Scientist: The target is a DUF3783 domain-containing protein from Phascolarctobacterium: MQKIILAYNFTPERLQALKLICMMLRTQLRAVTREELLQPVGYLAGLPEVASVSEAYSGDEGQEEMLLMCGFSRQDLDRLLAAIKKGKLRQVALKAMLTPTNCTWSGLQLLQELSQEHAYMHGKNAGK

The starting binder is a nanobody, numbered sequentially along its chain: EVQLVESGGGLVQPGGSLRLSCAASGFTFSVQIFGWFRQAPGQEREFVALIRGDDDNTDYEDSAKGRFTISRDNAKNTVYLQMNSLKPEDTGVYFCAAEEQIRDRNTYQYYWGQGTQVTVSS

Folding the sequences together gives this model.
């Protein structure tokens, strides 16, 4: 599959910083809209076997910034993480790889799952 | 097919000037960003300058500010990089790049030219 990043909930300034990274890494970027939060992430990533849904999201949940990396090798991931740390983004708290398991999840479901996991890990580490 | 073709590189003495051109063609959708990057031997490509396709806002890496100017001519579909006060550390291959906004779902695709050599040497 073609490499693509799905970006959720980025501000315009942070999205521009991400675009420069994607340009350098030659990676396609999709800026997922709030109305698309119910779409399966695999559909947005271009997996032909994953069907879209017709319902648009109109709620206010799932506000955190998230990156979903699709079709990435380990080297692709390492280069992305280094570019984020080196550049203006510095950090993106919620990051995941597209998998056979999560490809049918909606972006909203993935946001909620990663947000719960992230809060648990950082509360347990008590360092930030 | 999308093509970006750079020209205008060459050998120049420190303090000199060069004007790079990037002829762009073959885009199906709107181009959101044009940019210039450079690569010295053994190093990764680094950002130099960009210009937005819709409002002509520009951004530059720190060492280029005040010395380099990015501009474009929409009628000729060409992007320029005017480089003044050149230094030996500006030596490298300069690449034009573009961001095309494709499909109605805010998807962005990126293209690169082949590069033009700039050498700053006494």
């Amino acid at each position: 599959m073609q490499k693509i990043i799905l970006a959720y909930n980025f501000t315009p300034e942070r999205l521009q910083a991400l675009k420069l990274i994607c340009m350098m890494l030659r990676t396609q970027l999709r800026a997922v809209t709030r109305e698309e939060l119910l779409q399966p992430v695999g559909y947005l990533a271009g997996l032909p076997e994953v069907a879209s849904v017709s319902e648009a999201y109109s709620g206010d949940e799932g506000q955190e910034e998230m990156l979903l990396m699709c079709g990435f090798s380990r080297q692709d991931l390492d280069r992305l993480l280094a570019a984020i740390k080196k550049g203006k983004l510095r950090q993106v708290a919620l990051k995941a790889m597209l998998t056979p398991t999560n490809c049918t999840w909606s972006g909203l479901q993935l946001l909620q799952e990663l947000s719960q996991e992230h809060a648990y890990m950082h509360g347990k580490n008590a360092g930030k | 097919e999308v093509q970006l073709v750079e020209s205008g590189g060459g050998l120049v003495q420190p303090g000199g000037s060069l004007r790079l051109s990037c002829a762009a063609s073959g885009f199906t959708f709107s181009v959101q960003i044009f940019g210039w990057f450079r690569q010295a031997p053994g190093q990764e490509r680094e950002f130099v300058a960009l210009i937005r396709g819709d409002d002509d806002n520009t951004d530059y890496e720190d060492s280029a500010k005040g010395r380099f100017t990015i501009s474009r001519d929409n009628a000729k579909n060409t992007v320029y990089l005017q480089m003044n006060s050149l230094k030996p550390e500006d030596t490298g291959v300069y690449f034009c790049a573009a961001e095309e906004q494709i499909r109605d779902r805010n998807t962005y695709q990126y293209y690169w030219g082949q590069g033009t050599q700039v050498t700053v040497s006494s």

All structures and binding outcomes here are computed rather than measured.

How does Arg103Tyr alter the way the binder recognises the target?

Colleague: Predicted recognition worsens. Arg103, in the binder's CDR3 loop, sits near the target's Arg30, so removing a positive charge might seem helpful. Yet the tyrosine design has no reliably modelled pose, and the contacts don't explain why. The starting binder remains the parent sequence.

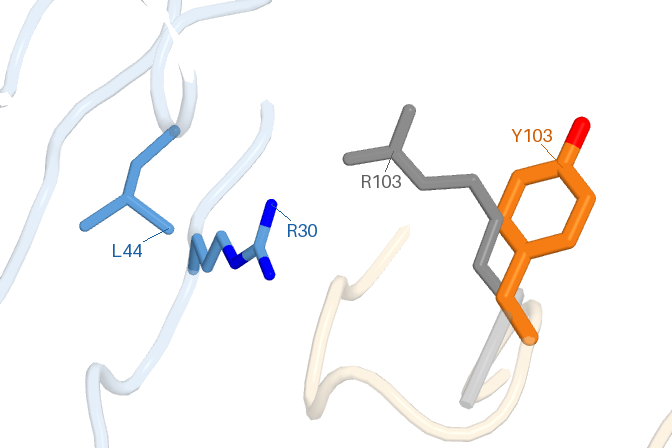
Arg103Tyr is shown with the old side chain in gray, the new one in orange, and target residues Arg30 and Leu44 in blue. In every panel, a dashed line is a polar contact in that particular model; a bond that most other predictions lack is treated as absent in the text.

Scientist: Could Asn106Phe give the binder a tighter hold on the target?

Colleague: No, a looser hold is predicted. Asn106 in CDR3 makes a backbone-to-backbone hydrogen bond with the target's Ala31. With phenylalanine, the binder's placement becomes uncertain. The bond needs no particular side chain, but asparagine may help shape the loop that presents it.

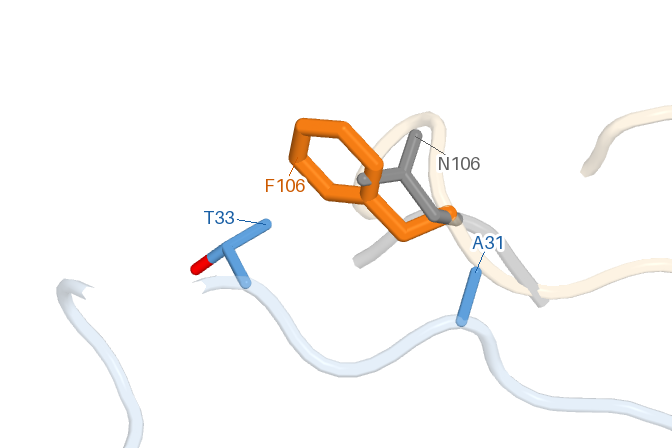
Asn106Phe is shown beside target residues Ala31 and Thr33.

Scientist: If Asn106Gly went in instead, would the complex be more or less stable?

Colleague: Less stable, by prediction, and no dependable pose shows whether the bond to the target's Ala31 survives. Glycine has no side chain, so excess bulk cannot explain both results here. Losing asparagine itself is the likelier cost.

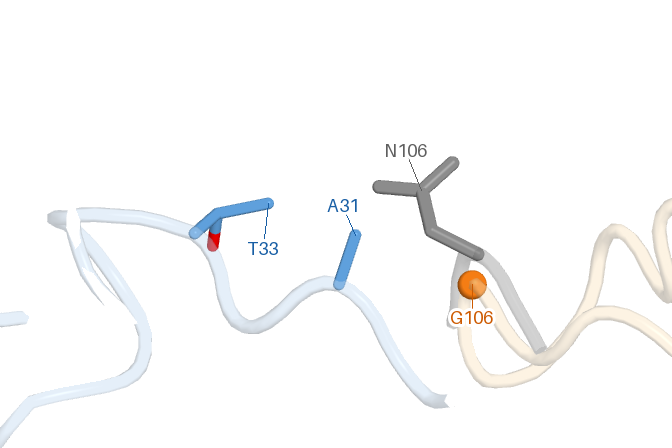
Asn106Gly is shown beside target residues Ala31 and Thr33.

Scientist: Does Gly53Leu tend to improve or spoil binding?

Colleague: It tends to improve predicted binding, and the edit enters the parent sequence. Neither residue at this CDR2 position keeps a contact with the target. Elsewhere, the binder's Trp112 gains packing against target Met24, while its Leu50 loses packing against target Leu20. Leucine restricts the backbone more than glycine does and may shift how the binder sits, though that is an inference.

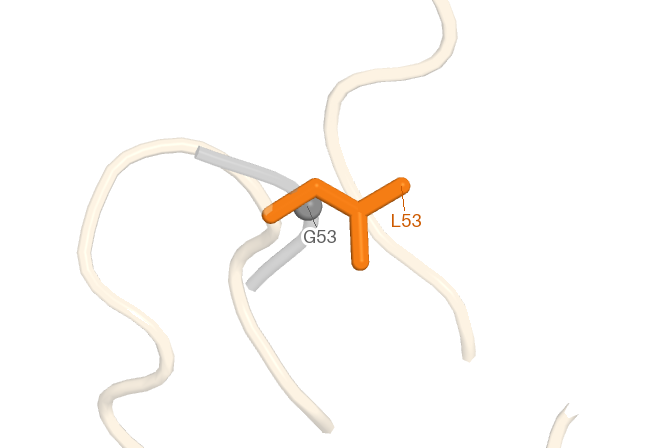
Gly53Leu is shown with no target residue close enough to draw.

Scientist: What does Glu99Asp do to recognition?

Colleague: Computed recognition worsens sharply. Glu99 in CDR3 lies against the target's Lys19 and forms a salt bridge with it, whereas the aspartate design cannot be placed with confidence. Aspartate keeps the charge but is one carbon shorter, which suggests that reach matters here.

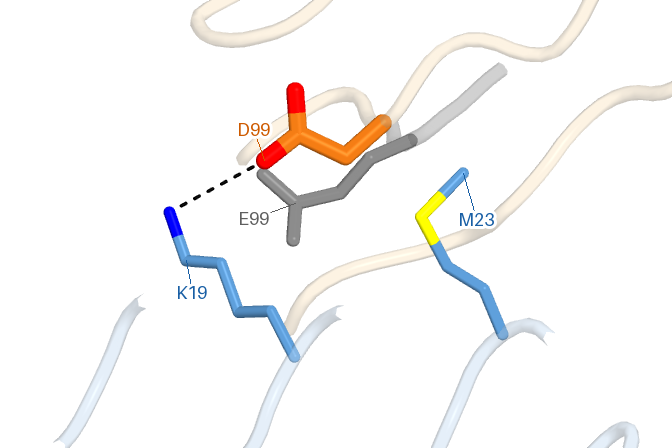
Glu99Asp is shown with target residues Lys19 and Met23.

Scientist: Could Tyr110Leu tighten the hold?

Colleague: No, the expected hold is far looser. Tyr110 in CDR3 rests against the target's Cys22 and Met23, on a helix, and Thr27, in the following loop. Leucine yields no trustworthy pose. Although hydrophobic, it probably cannot cover that patch as a broad, flat ring does.

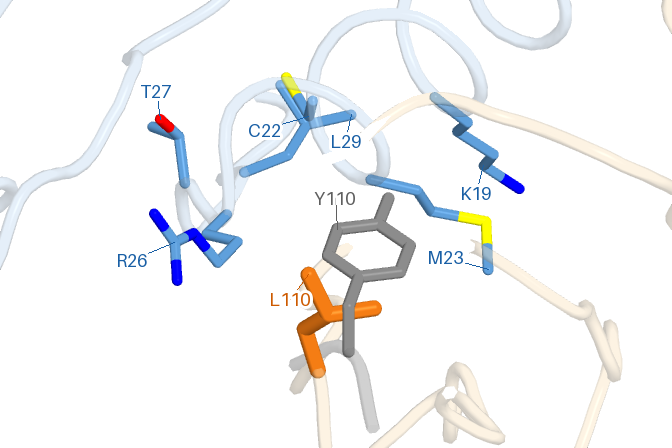
Tyr110Leu is shown with target residues including Cys22, Met23 and Thr27.

Scientist: Would Tyr108Asp make the complex more or less stable?

Colleague: Far less stable in the prediction. Tyr108 in CDR3 presses against the target's Lys19 and Leu29, and its backbone hydrogen-bonds to that of Leu29, a strand residue. With aspartate the binding arrangement is unresolved. A charge complementary to lysine apparently cannot replace a ring lying against the nonpolar parts of those side chains.

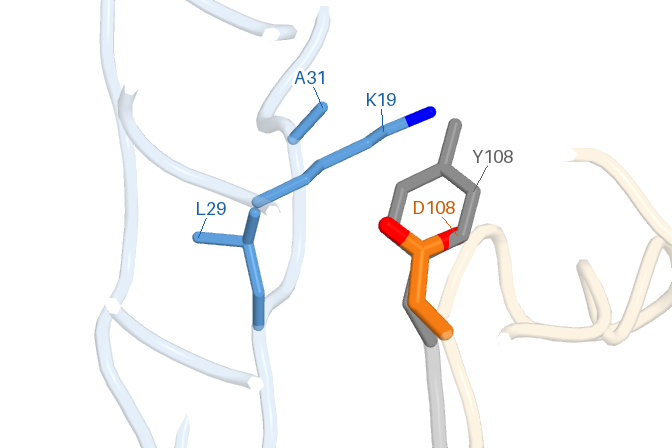
Tyr108Asp is shown with target residues Lys19, Leu29 and Ala31.

Scientist: Is Gln109Asp likely to improve binding or spoil it?

Colleague: It is predicted to improve it, and joins Leu53 in the parent sequence. Before the edit, Gln109 in CDR3 only grazes the target's Gln28. Aspartate brushes both Gln28 and Gln2 of the target. A shorter polar side chain may fit better here, but such light contacts offer little explanation.

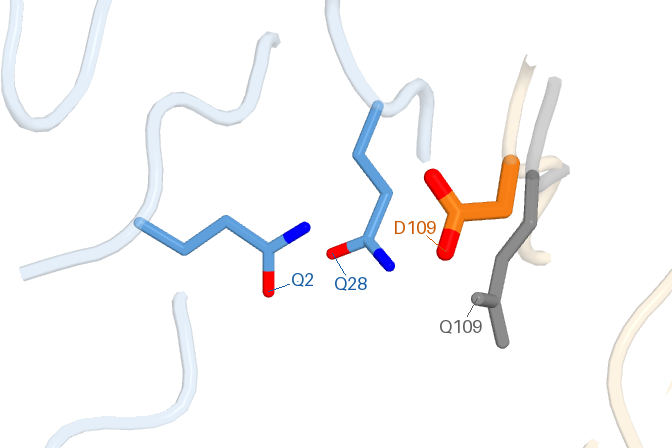
Gln109Asp is shown with target residues Gln2 and Gln28.

Scientist: How does Thr58Arg affect recognition?

Colleague: Predicted recognition is essentially unchanged. Neither threonine nor arginine at this CDR2 position engages the target consistently, so the added length and charge presumably have little to act on. The parent sequence keeps Thr58.

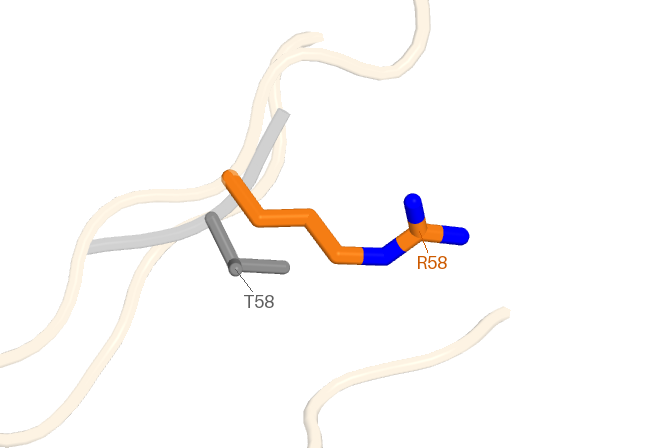
Thr58Arg is shown with no target residue near enough to include.

Scientist: Could Asp104Arg give a tighter hold?

Colleague: No, the modelled hold is looser. In the parent sequence, Asp104 in CDR3 forms a salt bridge with the target's Arg30. Arginine makes no lasting contact there. Reversing the charge removes an attraction and may add repulsion, which plausibly accounts for the decline.

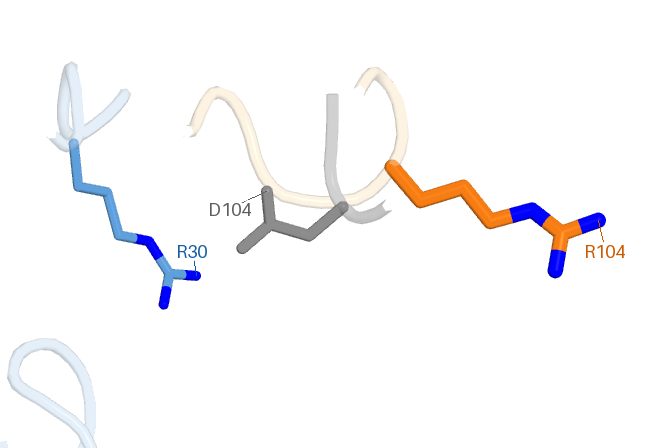
Asp104Arg is shown with target residue Arg30.

Scientist: If Asn106Gly went into the present parent sequence, with Leu53 and Asp109, would the complex be more or less stable?

Colleague: Less stable again, as computed. This time there is an interpretable pose, and glycine retains the backbone hydrogen bond to the target's Ala31. That bond alone therefore doesn't explain the preference for asparagine. Glycine may make the free loop more flexible and so more costly to order on binding.

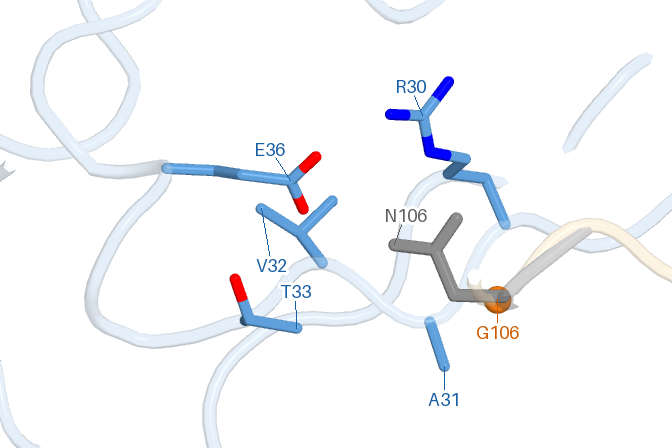
Asn106Gly is shown with target residues including Arg30, Ala31 and Thr33.

Scientist: Does Leu50Val tend to help or harm binding?

Colleague: It seems to do neither in the predictions. Leu50 in CDR2 now only skims the target's Leu20, while the smaller valine packs against it. The binder's Asp59 also gains a salt bridge with target Lys88. These added contacts bring no clear net benefit, so the parent sequence keeps Leu50.

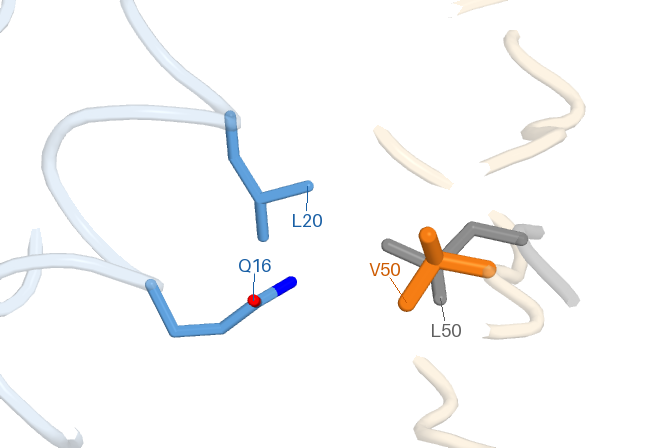
Leu50Val is shown with target residues Gln16 and Leu20.

Scientist: How does Tyr110Thr change recognition of the target?

Colleague: Recognition is predicted to become much worse. Tyrosine covers the target's Cys22, Met23 and Thr27, while threonine leaves the binder without a convincing placement. Threonine offers a hydroxyl and leucine offers nonpolar bulk, but neither substitutes, which points to the aromatic ring.

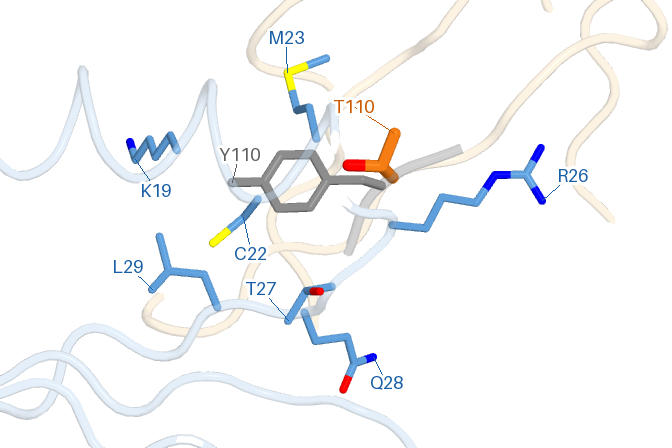
Tyr110Thr is shown with target residues including Cys22, Met23 and Thr27.

Scientist: Might Ile102Pro strengthen the binder's hold?

Colleague: No, a looser hold is expected. Ile102 in CDR3 lightly touches the target's Gln28, and proline keeps no regular contact. The salt bridge between binder Asp59 and target Lys88 appears here too, without rescuing the design. Since the lost contact is so light, proline's constraint on the loop backbone may be the larger cost.

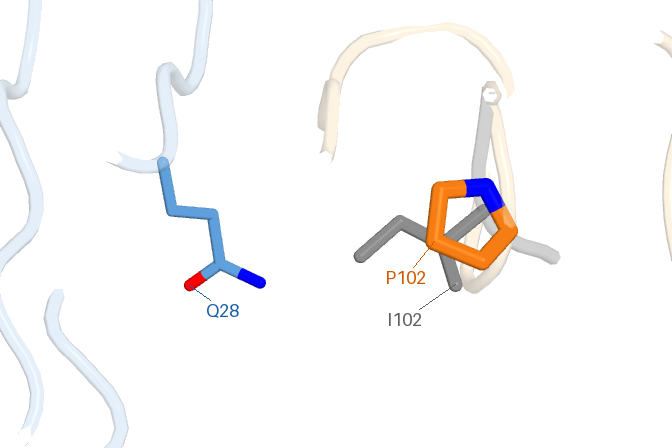
Ile102Pro is shown with target residue Gln28.

Scientist: With Asp109Asn, would the complex be more or less stable?

Colleague: About equally stable, according to the prediction. Aspartate's glancing contacts with the target's Gln2 and Gln28 give way to a hydrogen bond and packing between asparagine and Gln28. The two side chains are similar in size, so the advantage over glutamine probably reflects shorter length more than negative charge. Asp109 stays in the parent sequence.

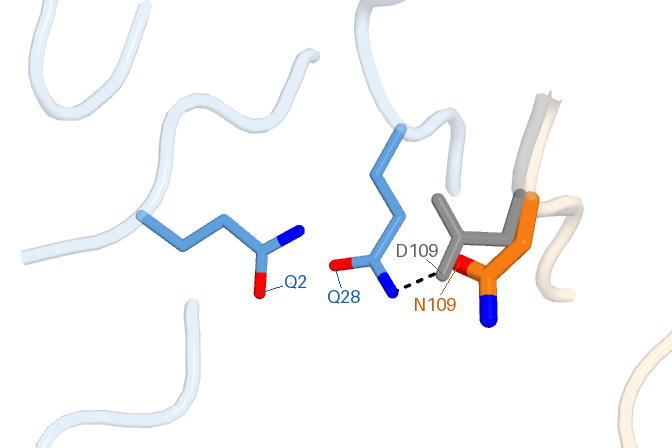
Asp109Asn is shown with target residues Gln2 and Gln28.

Scientist: Would Tyr108Arg tend to improve or spoil binding?

Colleague: It spoils predicted binding badly. Tyrosine's fit against the target's Lys19 and Leu29 is replaced by an uncertain pose. Arginine could be repelled by the lysine, but aspartate also fares very poorly here, so loss of the ring's packing is the simpler shared explanation.

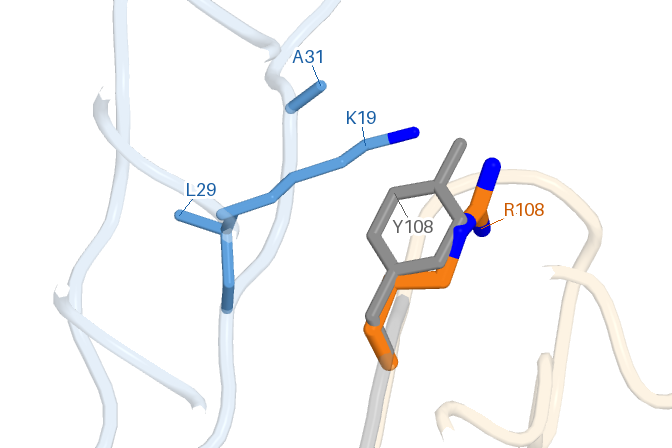
Tyr108Arg is shown with target residues Lys19, Leu29 and Ala31.

Scientist: What happens to recognition with Tyr110Arg?

Colleague: It worsens greatly in the prediction. No reliable arrangement emerges to replace tyrosine's contacts with the target's Cys22, Met23 and Thr27. Arginine is large, but also flexible and charged. Together with leucine and threonine, it suggests that this patch prefers a rigid aromatic surface.

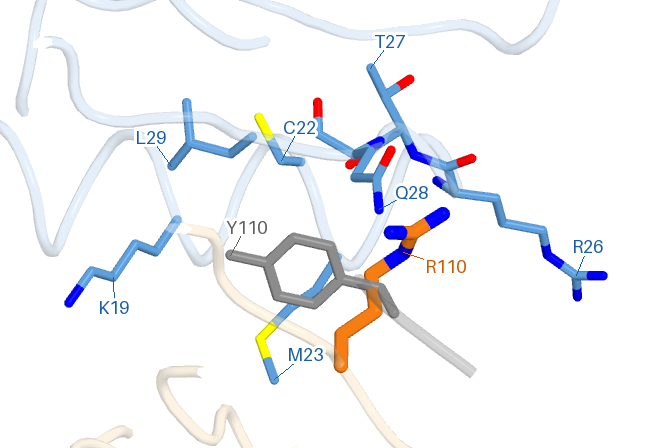
Tyr110Arg is shown with target residues including Cys22, Met23, Arg26 and Thr27.

Scientist: Could Glu100Ala give the binder a tighter hold?

Colleague: Yes, a far tighter hold is predicted, and the edit is carried into the parent sequence. Neither glutamate nor alanine at this CDR3 position makes a persistent target contact, so the contacts don't explain the gain. Removing a charge next to the binder's Glu99, or shrinking the side chain, might help the loop adopt its bound shape.

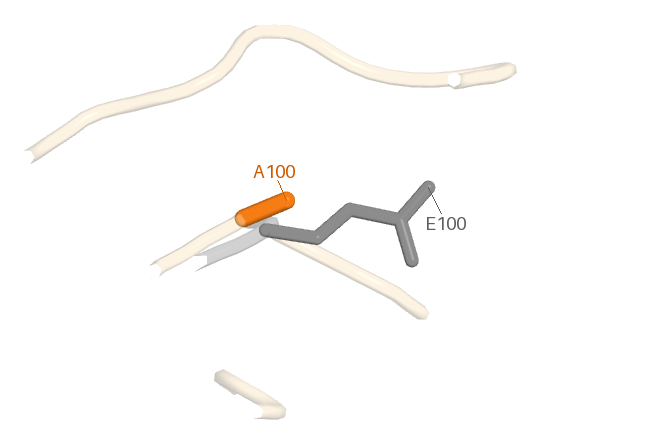
Glu100Ala is shown with no target residue within drawing distance.

Scientist: Which design is best overall?

Colleague: Gly53Leu/Glu100Ala/Gln109Asp, which is predicted to bind far better than the start and has a confidently modelled interface. In it, the binder's Asp109 packs against and hydrogen-bonds to the target's Gln28. Its sequence is: EVQLVESGGGLVQPGGSLRLSCAASGFTFSVQIFGWFRQAPGQEREFVALIRLDDDNTDYEDSAKGRFTISRDNAKNTVYLQMNSLKPEDTGVYFCAAEAQIRDRNTYDYYWGQGTQVTVSS

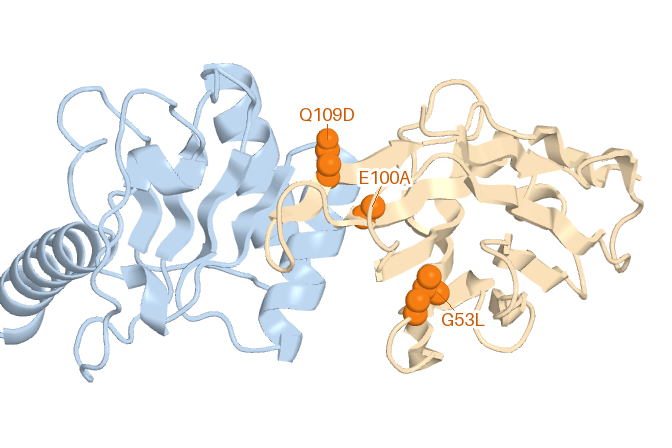
The whole final complex is shown with the target in pale blue, the binder in pale orange, and the side chains changed by Gly53Leu/Glu100Ala/Gln109Asp as orange spheres.

Scientist: What does this target want from a binder?

Colleague: Above all, the predictions favor keeping three CDR3 side chains: Tyr110 against the target's Cys22, Met23 and Thr27, Tyr108 against its Lys19 and Leu29, and Glu99 reaching its Lys19. Along the target's strand, they favor an acidic binder Asp104 opposite Arg30, Asn106 pairing its backbone with Ala31, and a short polar residue, aspartate or asparagine, at 109 beside Gln28.

The binder's Ile33, Phe37, Phe47, Ala97 and Trp112 cover the hydrophobic helix face formed by the target's Leu20, Met23 and Met24. Nonpolar side chains look appropriate there, although no edit tests them. Away from direct contact, the predictions prefer leucine at binder position 53 and alanine at 100.

They argue against swapping either tyrosine for a nonaromatic residue, shortening Glu99, reversing the charge at 104, or introducing proline at 102, tyrosine at 103, or glycine or phenylalanine at 106.